Nanobody mutations at the surface of SixA

SixA is a phosphohistidine phosphatase, here from Gammaproteobacteria. The site in question is a patch of its surface where a helix lies alongside strands and their adjoining loops.

The target sequence is: MQILILRHGEADPYARPDCQRRLTGRGILETEAILSRQLPSLQSVTQIWASPYVRAQETARLVQKILPGIEVQTTDLLVPEANPQRLANAIEAAEMDSVLLVSHQPLVGVFLDWLAGLEPGSHRLGTSALACVETEVIAADCGHLQWVDQP

The starting nanobody is: EVQLVESGGGLVQAGGSLRLFCAASGFTFEDFSMAWLRQAPGKRREWVAYIKNEENINYADSVRDRFTISRDNAKNTVSLQMNSLKPEDTAIYFCAAIPLGIYVDLRSPSAYWHWGQGTQVTVSS

Modelled complex:
């Protein structure tokens, strides 16, 4: 199974409430560059899951532009402070081959480290960062980090 | 493998009661919304009730106050108590599941990811 983890693009740090912060022009351009670079690896994506936060939804829409015909599934499992075990359980239950997750720190870092057996805090995913993990089972230390791409 | 297995269906006279059960396996039960849907002969599947937890339960208007959905997270079961049964309640009843936190209309049959094979309920007049 392929799991792609995308942290939302750079967003306006001063907008209120936090969940309504929109992508900056730089956040859009950086995200588009990452998606263009990794387009060959994205071709196998069958589902896009995204946090309900505006910046994640806007980031997911940029993915839809290069992967037309794939709908975005909105979920609270991808909010910044979500429980990574509940995210793992939902991914496993979906019984799919490839998913792109659009989310935030700290969740994306905690989930990546848990899945791939990495030292907690050893890798921080910046905005627009995209990580690819392959795994046969959705469990601690069972994933294999294939690559990380950042602006 | 996700599995949902319904039981408790049968033939009952109008005004009677039945209790349906659904046994769930292959997923973390407490992390899922559970539902009952039904399909009458020649009709489309329709939503009957869903339960996220004890504080988030909903019923179709046609069964409100007659049916009670409940869940037992220790036994991985969901049940439907059906009272004051009417001939129009005759249908195949399905148990269905979707993870909590997925943004979808739980009153729609298309919302659910996993389904049982169903149990027949027949209400005679």
């Amino acid at each position: 199974m392929q799991i792609l983890i995308l942290r939302h693009g750079e967003a306006d740090p001063y907008a209120r409430p936090d969940c309504q912060r929109r992508l900056t022009g730089r956040g859009i351009l950086e995200t588009e560059a990452i998606l263009s670079r990794q387009l060959p690896s994205l071709q196998s994506v069958t589902q896009i899951w995204a946090s309900p936060y505006v910046r994640a939804q806007e980031t997911a829409r940029l993915v839809q532009k290069i992967l037309p015909g794939i709908e975005v599934q909105t979920t609270d499992l991808l909010v910044p402070e979500a429980n990574p075990q509940r995210l793992a359980n939902a991914i496993e239950a979906a019984e799919m081959d490839s998913v792109l997750l659009v989310s935030h720190q700290p969740l994306v870092g905690v989930f990546l480290d848990w899945l791939a057996g990495l030292e907690p805090g050893s890798h921080r995913l910046g905005t627009s960062a995209l990580a690819c993990v392959e795994t046969e089972v959705i469990a601690a230390d069972c994933g294999h980090l294939q690559w990380v791409d950042q602006p | 493998e996700v599995q949902l297995v319904e039981s408790g269906g049968g033939l009952v006279q109008a005004g009677g009661s039945l209790r349906l059960f659904c046994a769930a396996s292959g997923f973390t039960f407490e992390d899922f919304s559970m539902a009952w849907l039904r399909q009458a002969p020649g009709k489309r599947r329709e939503w009957v009730a869903y339960i996220k937890n004890e504080e988030n339960i909903n019923y179709a208007d046609s069964v409100r106050d007659r049916f009670t959905i409940s869940r037992d997270n220790a036994k991985n079961t969901v049940s439907l108590q059906m009272n004051s049964l009417k001939p129009e309640d005759t249908a195949i009843y399905f148990c269905a599941a979707i993870p909590l936190g997925i943004y979808v209309d739980l009153r729609s049959p298309s919302a659910y990811w996993h389904w049982g094979q169903g149990t027949q309920v027949t209400v005679s007049s």

Residues are numbered sequentially along each chain, not by an antibody scheme. Every structure and every gain or loss in binding described here is a computational prediction, untested by experiment.

At the start, the nanobody's CDR1 loop faces the target helix carrying Arg86, Asn89 and Ala93. Its CDR3 loop touches that helix too, and runs along the target from Gln73 to Asp76. Each design makes one mutation in the parent, meaning the best nanobody so far, and is compared with it.

The first design is Thr28→Tyr in CDR1, where the threonine hydrogen bonds to the target's Asn89. The modelled interface improves, and this becomes the parent. The tyrosine gives up the hydrogen bond and only grazes Asn89, so the contacts do not explain the gain.

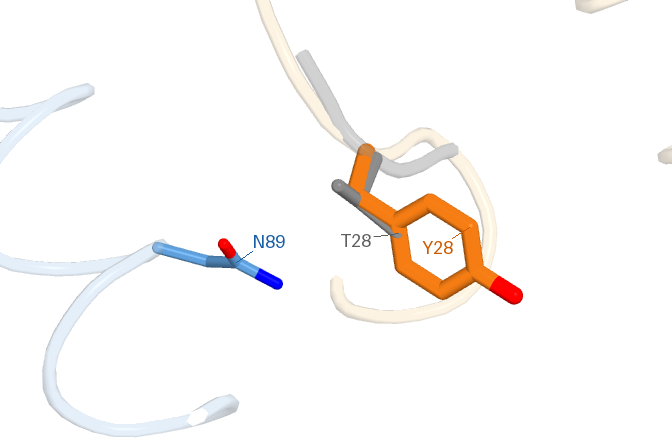
Thr28→Tyr beside the target's Asn89, with the old side chain in gray, the new one in orange and the target in blue. Throughout, dashed lines are the polar contacts of just the one model drawn; the text follows the consensus of the predictions, so the two can differ.

Asp31→Glu lengthens a CDR1 side chain that forms a salt bridge with the target's Arg86 and a hydrogen bond with Asn89. The modelled interface improves, and Glu31 is carried forward with Tyr28. The hydrogen bond stays and the salt bridge goes, while the binder's Tyr28 now rests against Asn89 and its Leu100 gains a backbone hydrogen bond to Arg86. The extra methylene may let both loops settle better against the helix.

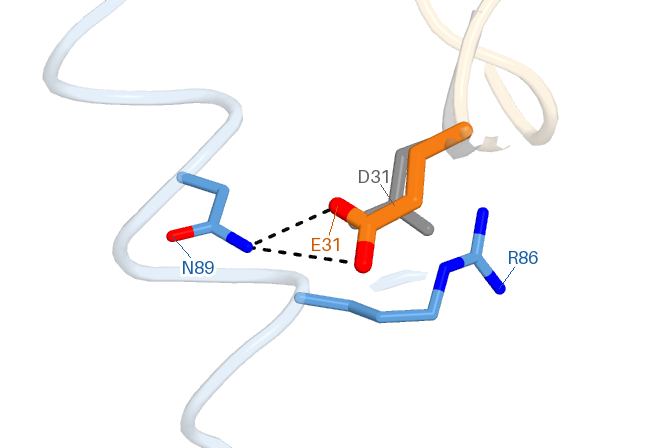
Asp31→Glu with the target's Arg86 and Asn89.

In CDR3, Ile102→Arg replaces a hydrophobic side chain lying against the target's Gln73. The modelled interface deteriorates sharply. The nanobody can no longer be placed reliably, so there are no new contacts to read. A charged group may be costly to bury on this partly nonpolar surface.

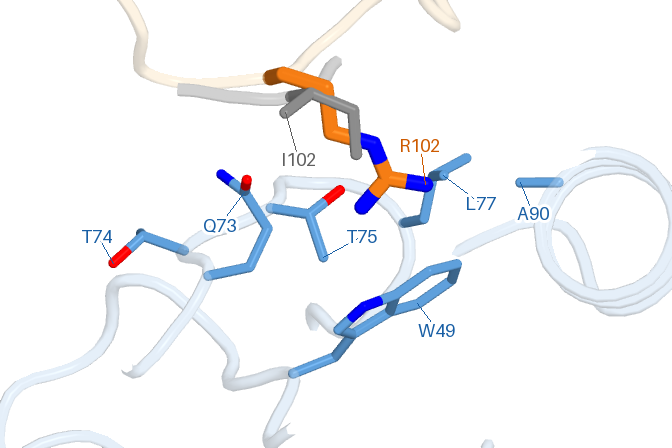
Ile102→Arg laid onto the parent's pose, near the target's Trp49, Gln73, Thr75 and Leu77.

Tyr103→Phe removes a hydroxyl from CDR3. The tyrosine sits against the target's Pro52, Thr74, Thr75 and Asp76, makes backbone hydrogen bonds with Gln73 and Thr74, and hydrogen bonds through its side chain to Asp76. The result is a large deterioration in the modelled interface. Phenylalanine preserves the packing and the backbone bonds, losing only the bond to Asp76. This suggests that the hydroxyl matters greatly, probably because it gives the carboxylate a partner that a bare ring cannot supply.

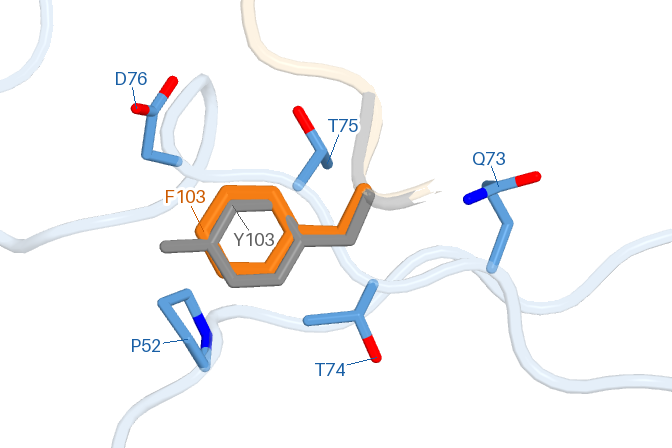
Tyr103→Phe among the target's Pro52, Thr74, Thr75 and Asp76.

Tyr103→Lys exchanges the same ring, and its bond to the target's Asp76, for a flexible chain with a positive tip. The modelled interface deteriorates severely, leaving the binding position uncertain. Lysine could in principle pair with aspartate, but that apparently cannot replace a flat ring holding a hydrogen bond donor in place.

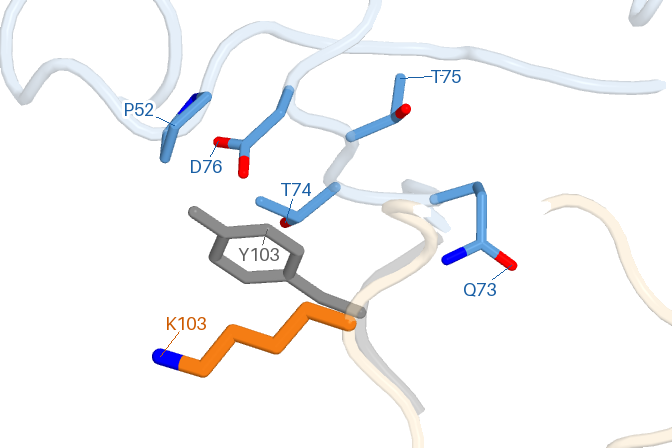
Tyr103→Lys laid onto the parent's pose, with the target's Pro52 and Gln73 through Asp76.

Leu100→Ile alters the CDR3 residue whose backbone hydrogen bonds to the target's Arg86. The modelled interface is essentially unchanged, and the parent keeps leucine. Isoleucine makes the same bond, which likely explains why moving a side-chain branch matters so little.

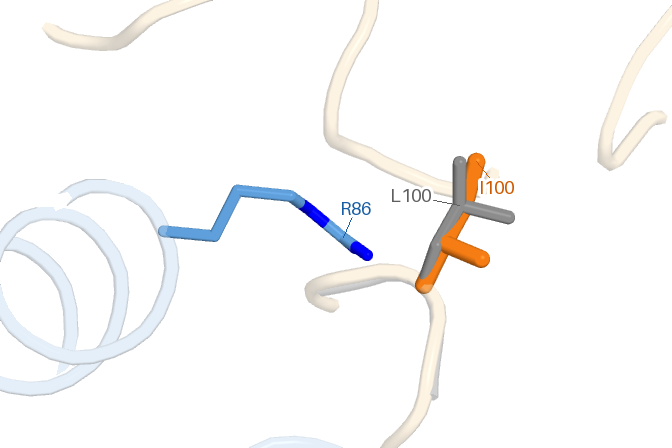
Leu100→Ile beside the target's Arg86.

Next door, Gly101→Pro changes a residue whose backbone hydrogen bonds to the target's Thr75 and to the main chain of Asp76. Here the modelled interface deteriorates greatly, and no dependable arrangement of the complex emerges. Proline lacks an amide hydrogen and restricts backbone angles, either of which could disrupt this close pairing.

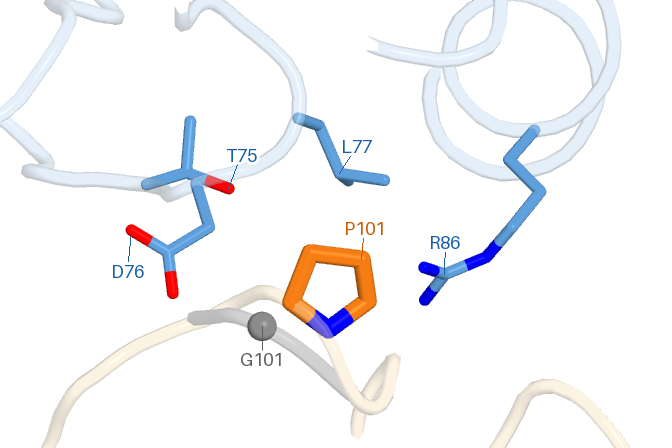
Gly101→Pro laid onto the parent's pose, with the target's Thr75, Asp76, Leu77 and Arg86.

Tyr103→Ser keeps a hydroxyl but removes the ring that lies against the target's Pro52 and Thr74 through Asp76. A steep deterioration of the modelled interface follows, with the nanobody's placement unresolved. Serine is probably too short to cover that surface or bring its hydroxyl to Asp76.

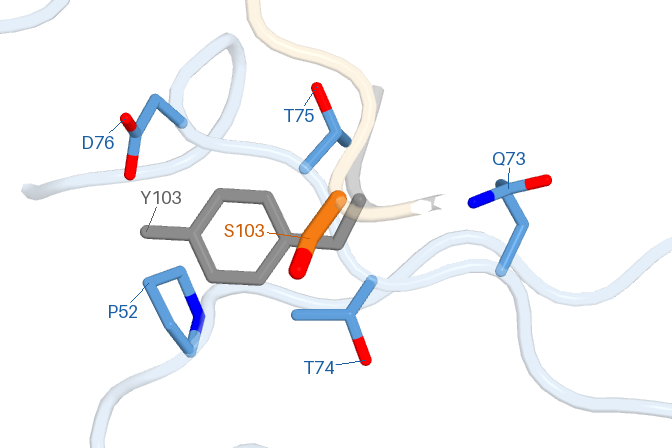
Tyr103→Ser laid onto the parent's pose, facing the target's Pro52 and Gln73 through Asp76.

Ile102→Gln puts a neutral amide where isoleucine touches the target's Gln73. The modelled interface deteriorates markedly and yields no trustworthy contacts. Taken with arginine, this suggests that flexible polar side chains suit the position poorly, charged or not.

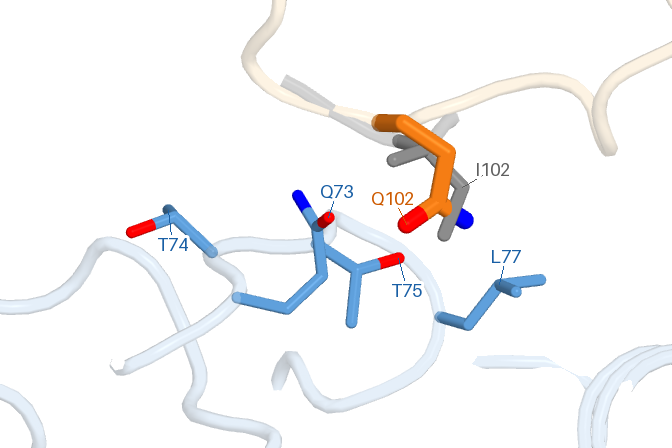
Ile102→Gln laid onto the parent's pose, with the target's Gln73, Thr74, Thr75 and Leu77.

Back in CDR1, Glu31→Tyr replaces the carboxylate that hydrogen bonds to the target's Asn89. The modelled interface deteriorates by a wide margin, and the docking becomes uncertain. Both acidic residues tried here bond to Asn89 and complement the positive charge of nearby Arg86, a role that a bulky neutral ring may be unable to fill.

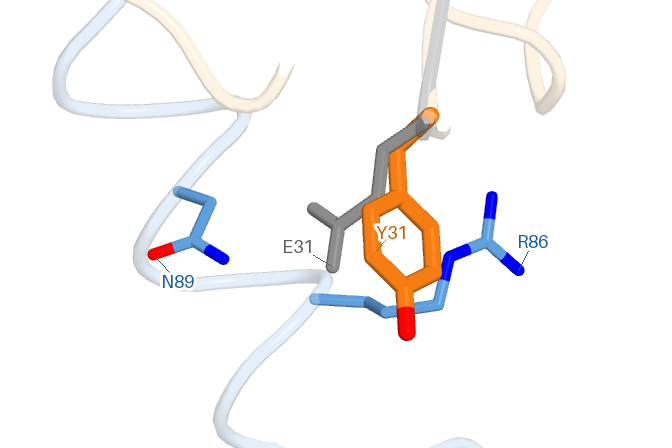
Glu31→Tyr laid onto the parent's pose, beside the target's Arg86 and Asn89.

Gly101→Gln adds a side chain where the binder's backbone meets the target's Thr75 and Asp76. This brings a large deterioration in the modelled interface, with no clear binding geometry. Unlike proline, glutamine retains its amide hydrogen, so the shared problem is more likely a lack of room or the loss of a conformation that glycine adopts easily.

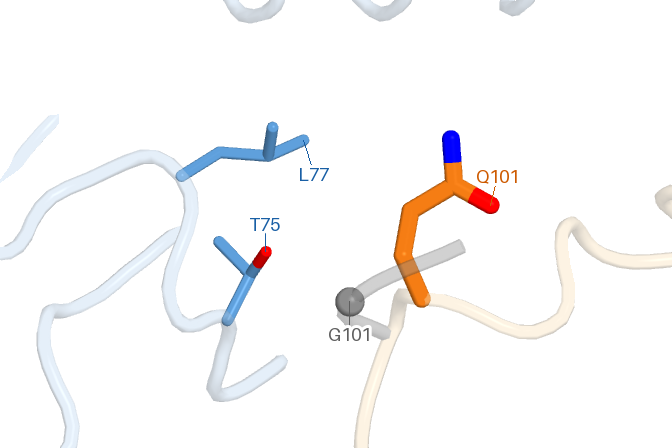
Gly101→Gln near the target's Thr75 and Leu77.

Tyr103→Ala trims to a methyl group the side chain that spans the target's Pro52 and Asp76. The modelled interface deteriorates heavily, and the prediction cannot settle on a complex. The likely cause is the combined loss of ring packing and the hydroxyl's bond.

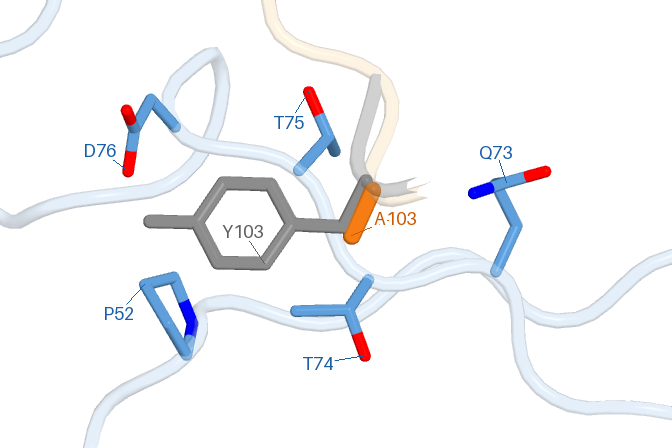
Tyr103→Ala laid onto the parent's pose, with the target's Pro52 and Gln73 through Asp76.

Ile102→Leu swaps the residue against the target's Gln73 for its isomer. The modelled interface deteriorates sharply, with no reliable fit between the proteins. Hydrophobicity alone is evidently not enough here. Side-chain shape may matter, though there are no contacts to show how.

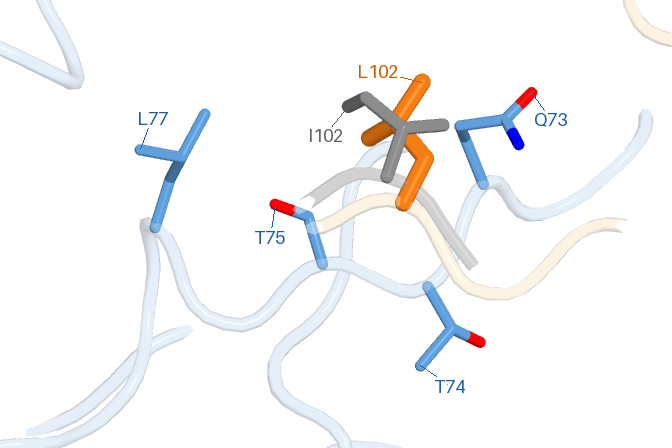
Ile102→Leu with the target's Gln73, Thr74, Thr75 and Leu77.

Phe32→Asn puts a small polar residue in place of the CDR1 ring that rests on the target's Ala93. The modelled interface deteriorates greatly, leaving the nanobody's position in doubt. Alanine's methyl group offers only nonpolar contact, which a ring probably makes much better than an amide does.

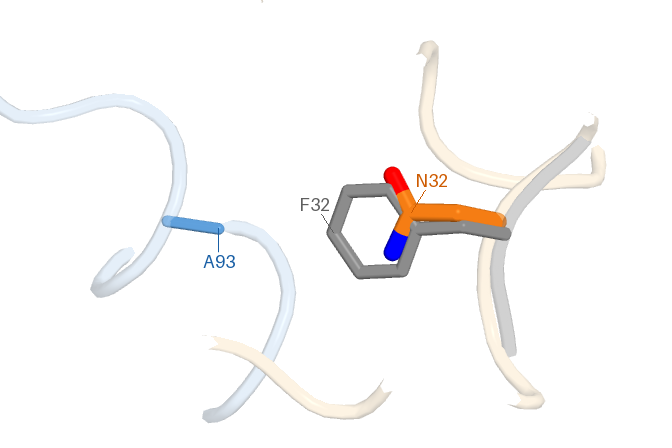
Phe32→Asn laid onto the parent's pose, beside the target's Ala93.

Trp113→Ile changes the CDR3 residue that leans on the target's Trp49 and Ala94. There is a severe deterioration in the modelled interface, and no convincing placement. Isoleucine is hydrophobic too, but it probably lacks the breadth to bridge strand and helix as the indole does.

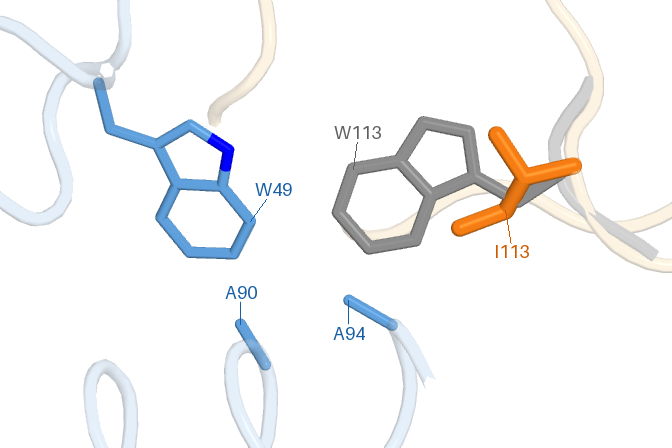
Trp113→Ile laid onto the parent's pose, with the target's Trp49, Ala90 and Ala94.

Tyr28→Asn revisits the CDR1 ring that, in the current parent, lies against the target's Asn89. The modelled interface deteriorates steeply, and the complex is too uncertain to inspect. Two asparagines could hydrogen bond, but tyrosine's advantage over both threonine and asparagine suggests that a broad surface is worth more here.

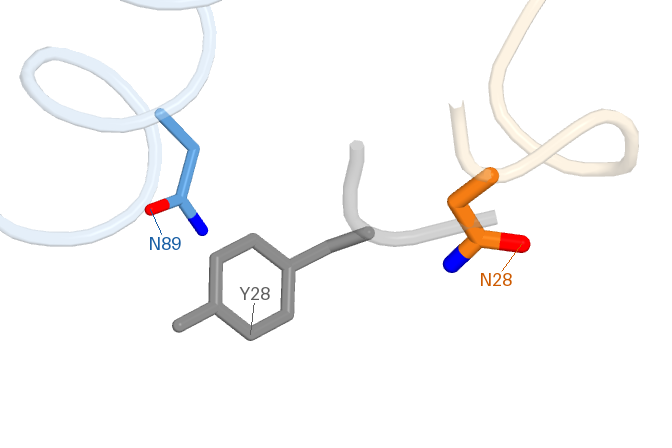
Tyr28→Asn beside the target's Asn89.

Leu100→Pro places a cyclic residue where the binder's backbone bonds to the target's Arg86. The modelled interface deteriorates markedly, without a well-defined binding mode. Since isoleucine is tolerated, the trouble probably lies in proline's constraint on the backbone, which could also displace the binder's neighbouring Gly101.

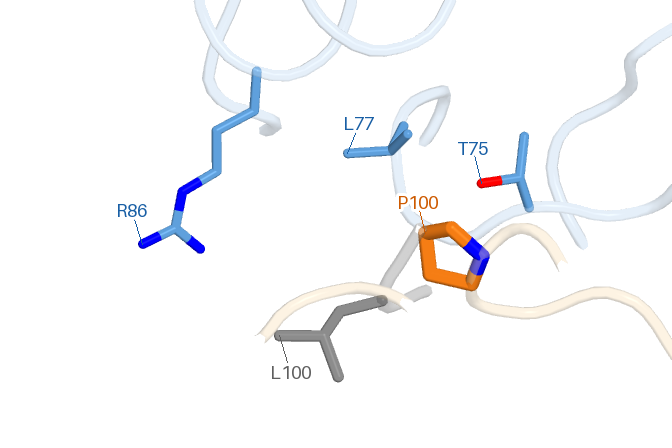
Leu100→Pro with the target's Thr75, Leu77 and Arg86.

Ile102→Phe introduces an aromatic ring where isoleucine contacts the target's Gln73. The modelled interface improves greatly, and this design becomes the parent. Phenylalanine keeps the Gln73 contact and also reaches the target's Trp49, Thr75 and Leu77, although the binder's Tyr103 loses its backbone hydrogen bond to Gln73. The flat ring appears to cover a largely nonpolar patch that isoleucine leaves open, more than repaying the lost bond.

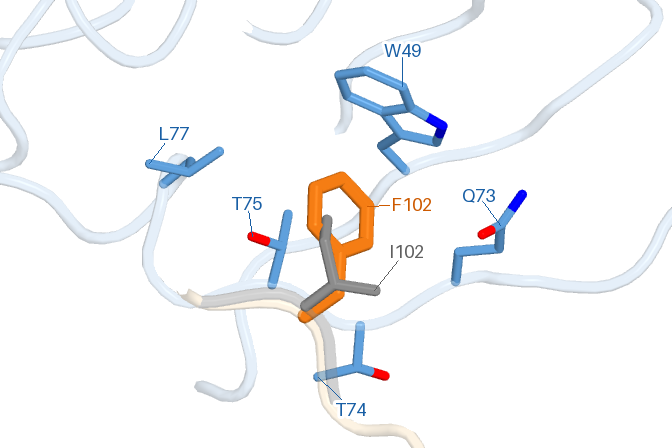
Ile102→Phe among the target's Trp49, Gln73, Thr75 and Leu77.

The best design overall is Thr28→Tyr/Asp31→Glu/Ile102→Phe. Its modelled interface is greatly improved over the start and is predicted with confidence.

Its sequence is: EVQLVESGGGLVQAGGSLRLFCAASGFYFEEFSMAWLRQAPGKRREWVAYIKNEENINYADSVRDRFTISRDNAKNTVSLQMNSLKPEDTAIYFCAAIPLGFYVDLRSPSAYWHWGQGTQVTVSS

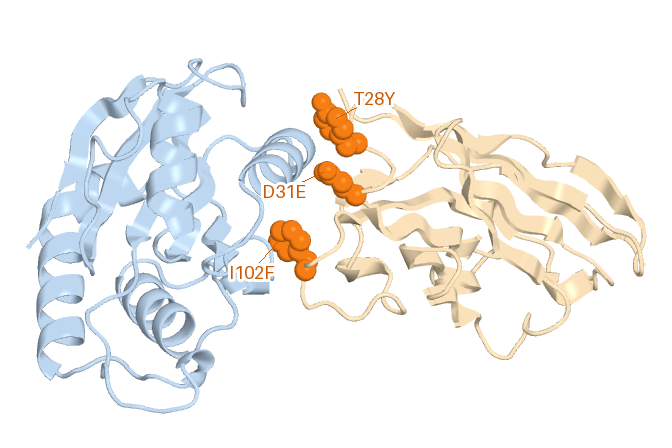
The whole final complex, with SixA in pale blue, the nanobody in pale orange and the side chains of Thr28→Tyr/Asp31→Glu/Ile102→Phe as orange spheres.

The predictions favor a binder whose CDR3 lies closely along SixA from Gln73 to Leu77. They prefer glycine at binder position 101 for backbone pairing, phenylalanine at 102 to reach the target's Trp49 and Leu77, and tyrosine at 103, with its ring against Pro52 and its hydroxyl bonded to Asp76. Binder position 100 works through its backbone and accepts leucine or isoleucine.

Along the target helix, they favor broad aromatic side chains: the binder's Tyr28 on Asn89, Phe32 on Ala93, and Trp113 reaching from Ala93 and Ala94 to Trp49. Binder position 31 does best with glutamate, which in the final model hydrogen bonds to Asn89 and rests against Arg86. The binder's Val2, Pro99 and His114 also touch the helix or the loop just after it, but no mutation tests their importance.

The changes to avoid, according to these models, are proline at binder position 100, a side chain at 101, polar residues or leucine at 102, tyrosine at 31, and smaller replacements for the rings at 28, 32 and 113. At 103, even losing the hydroxyl is predicted to weaken binding greatly.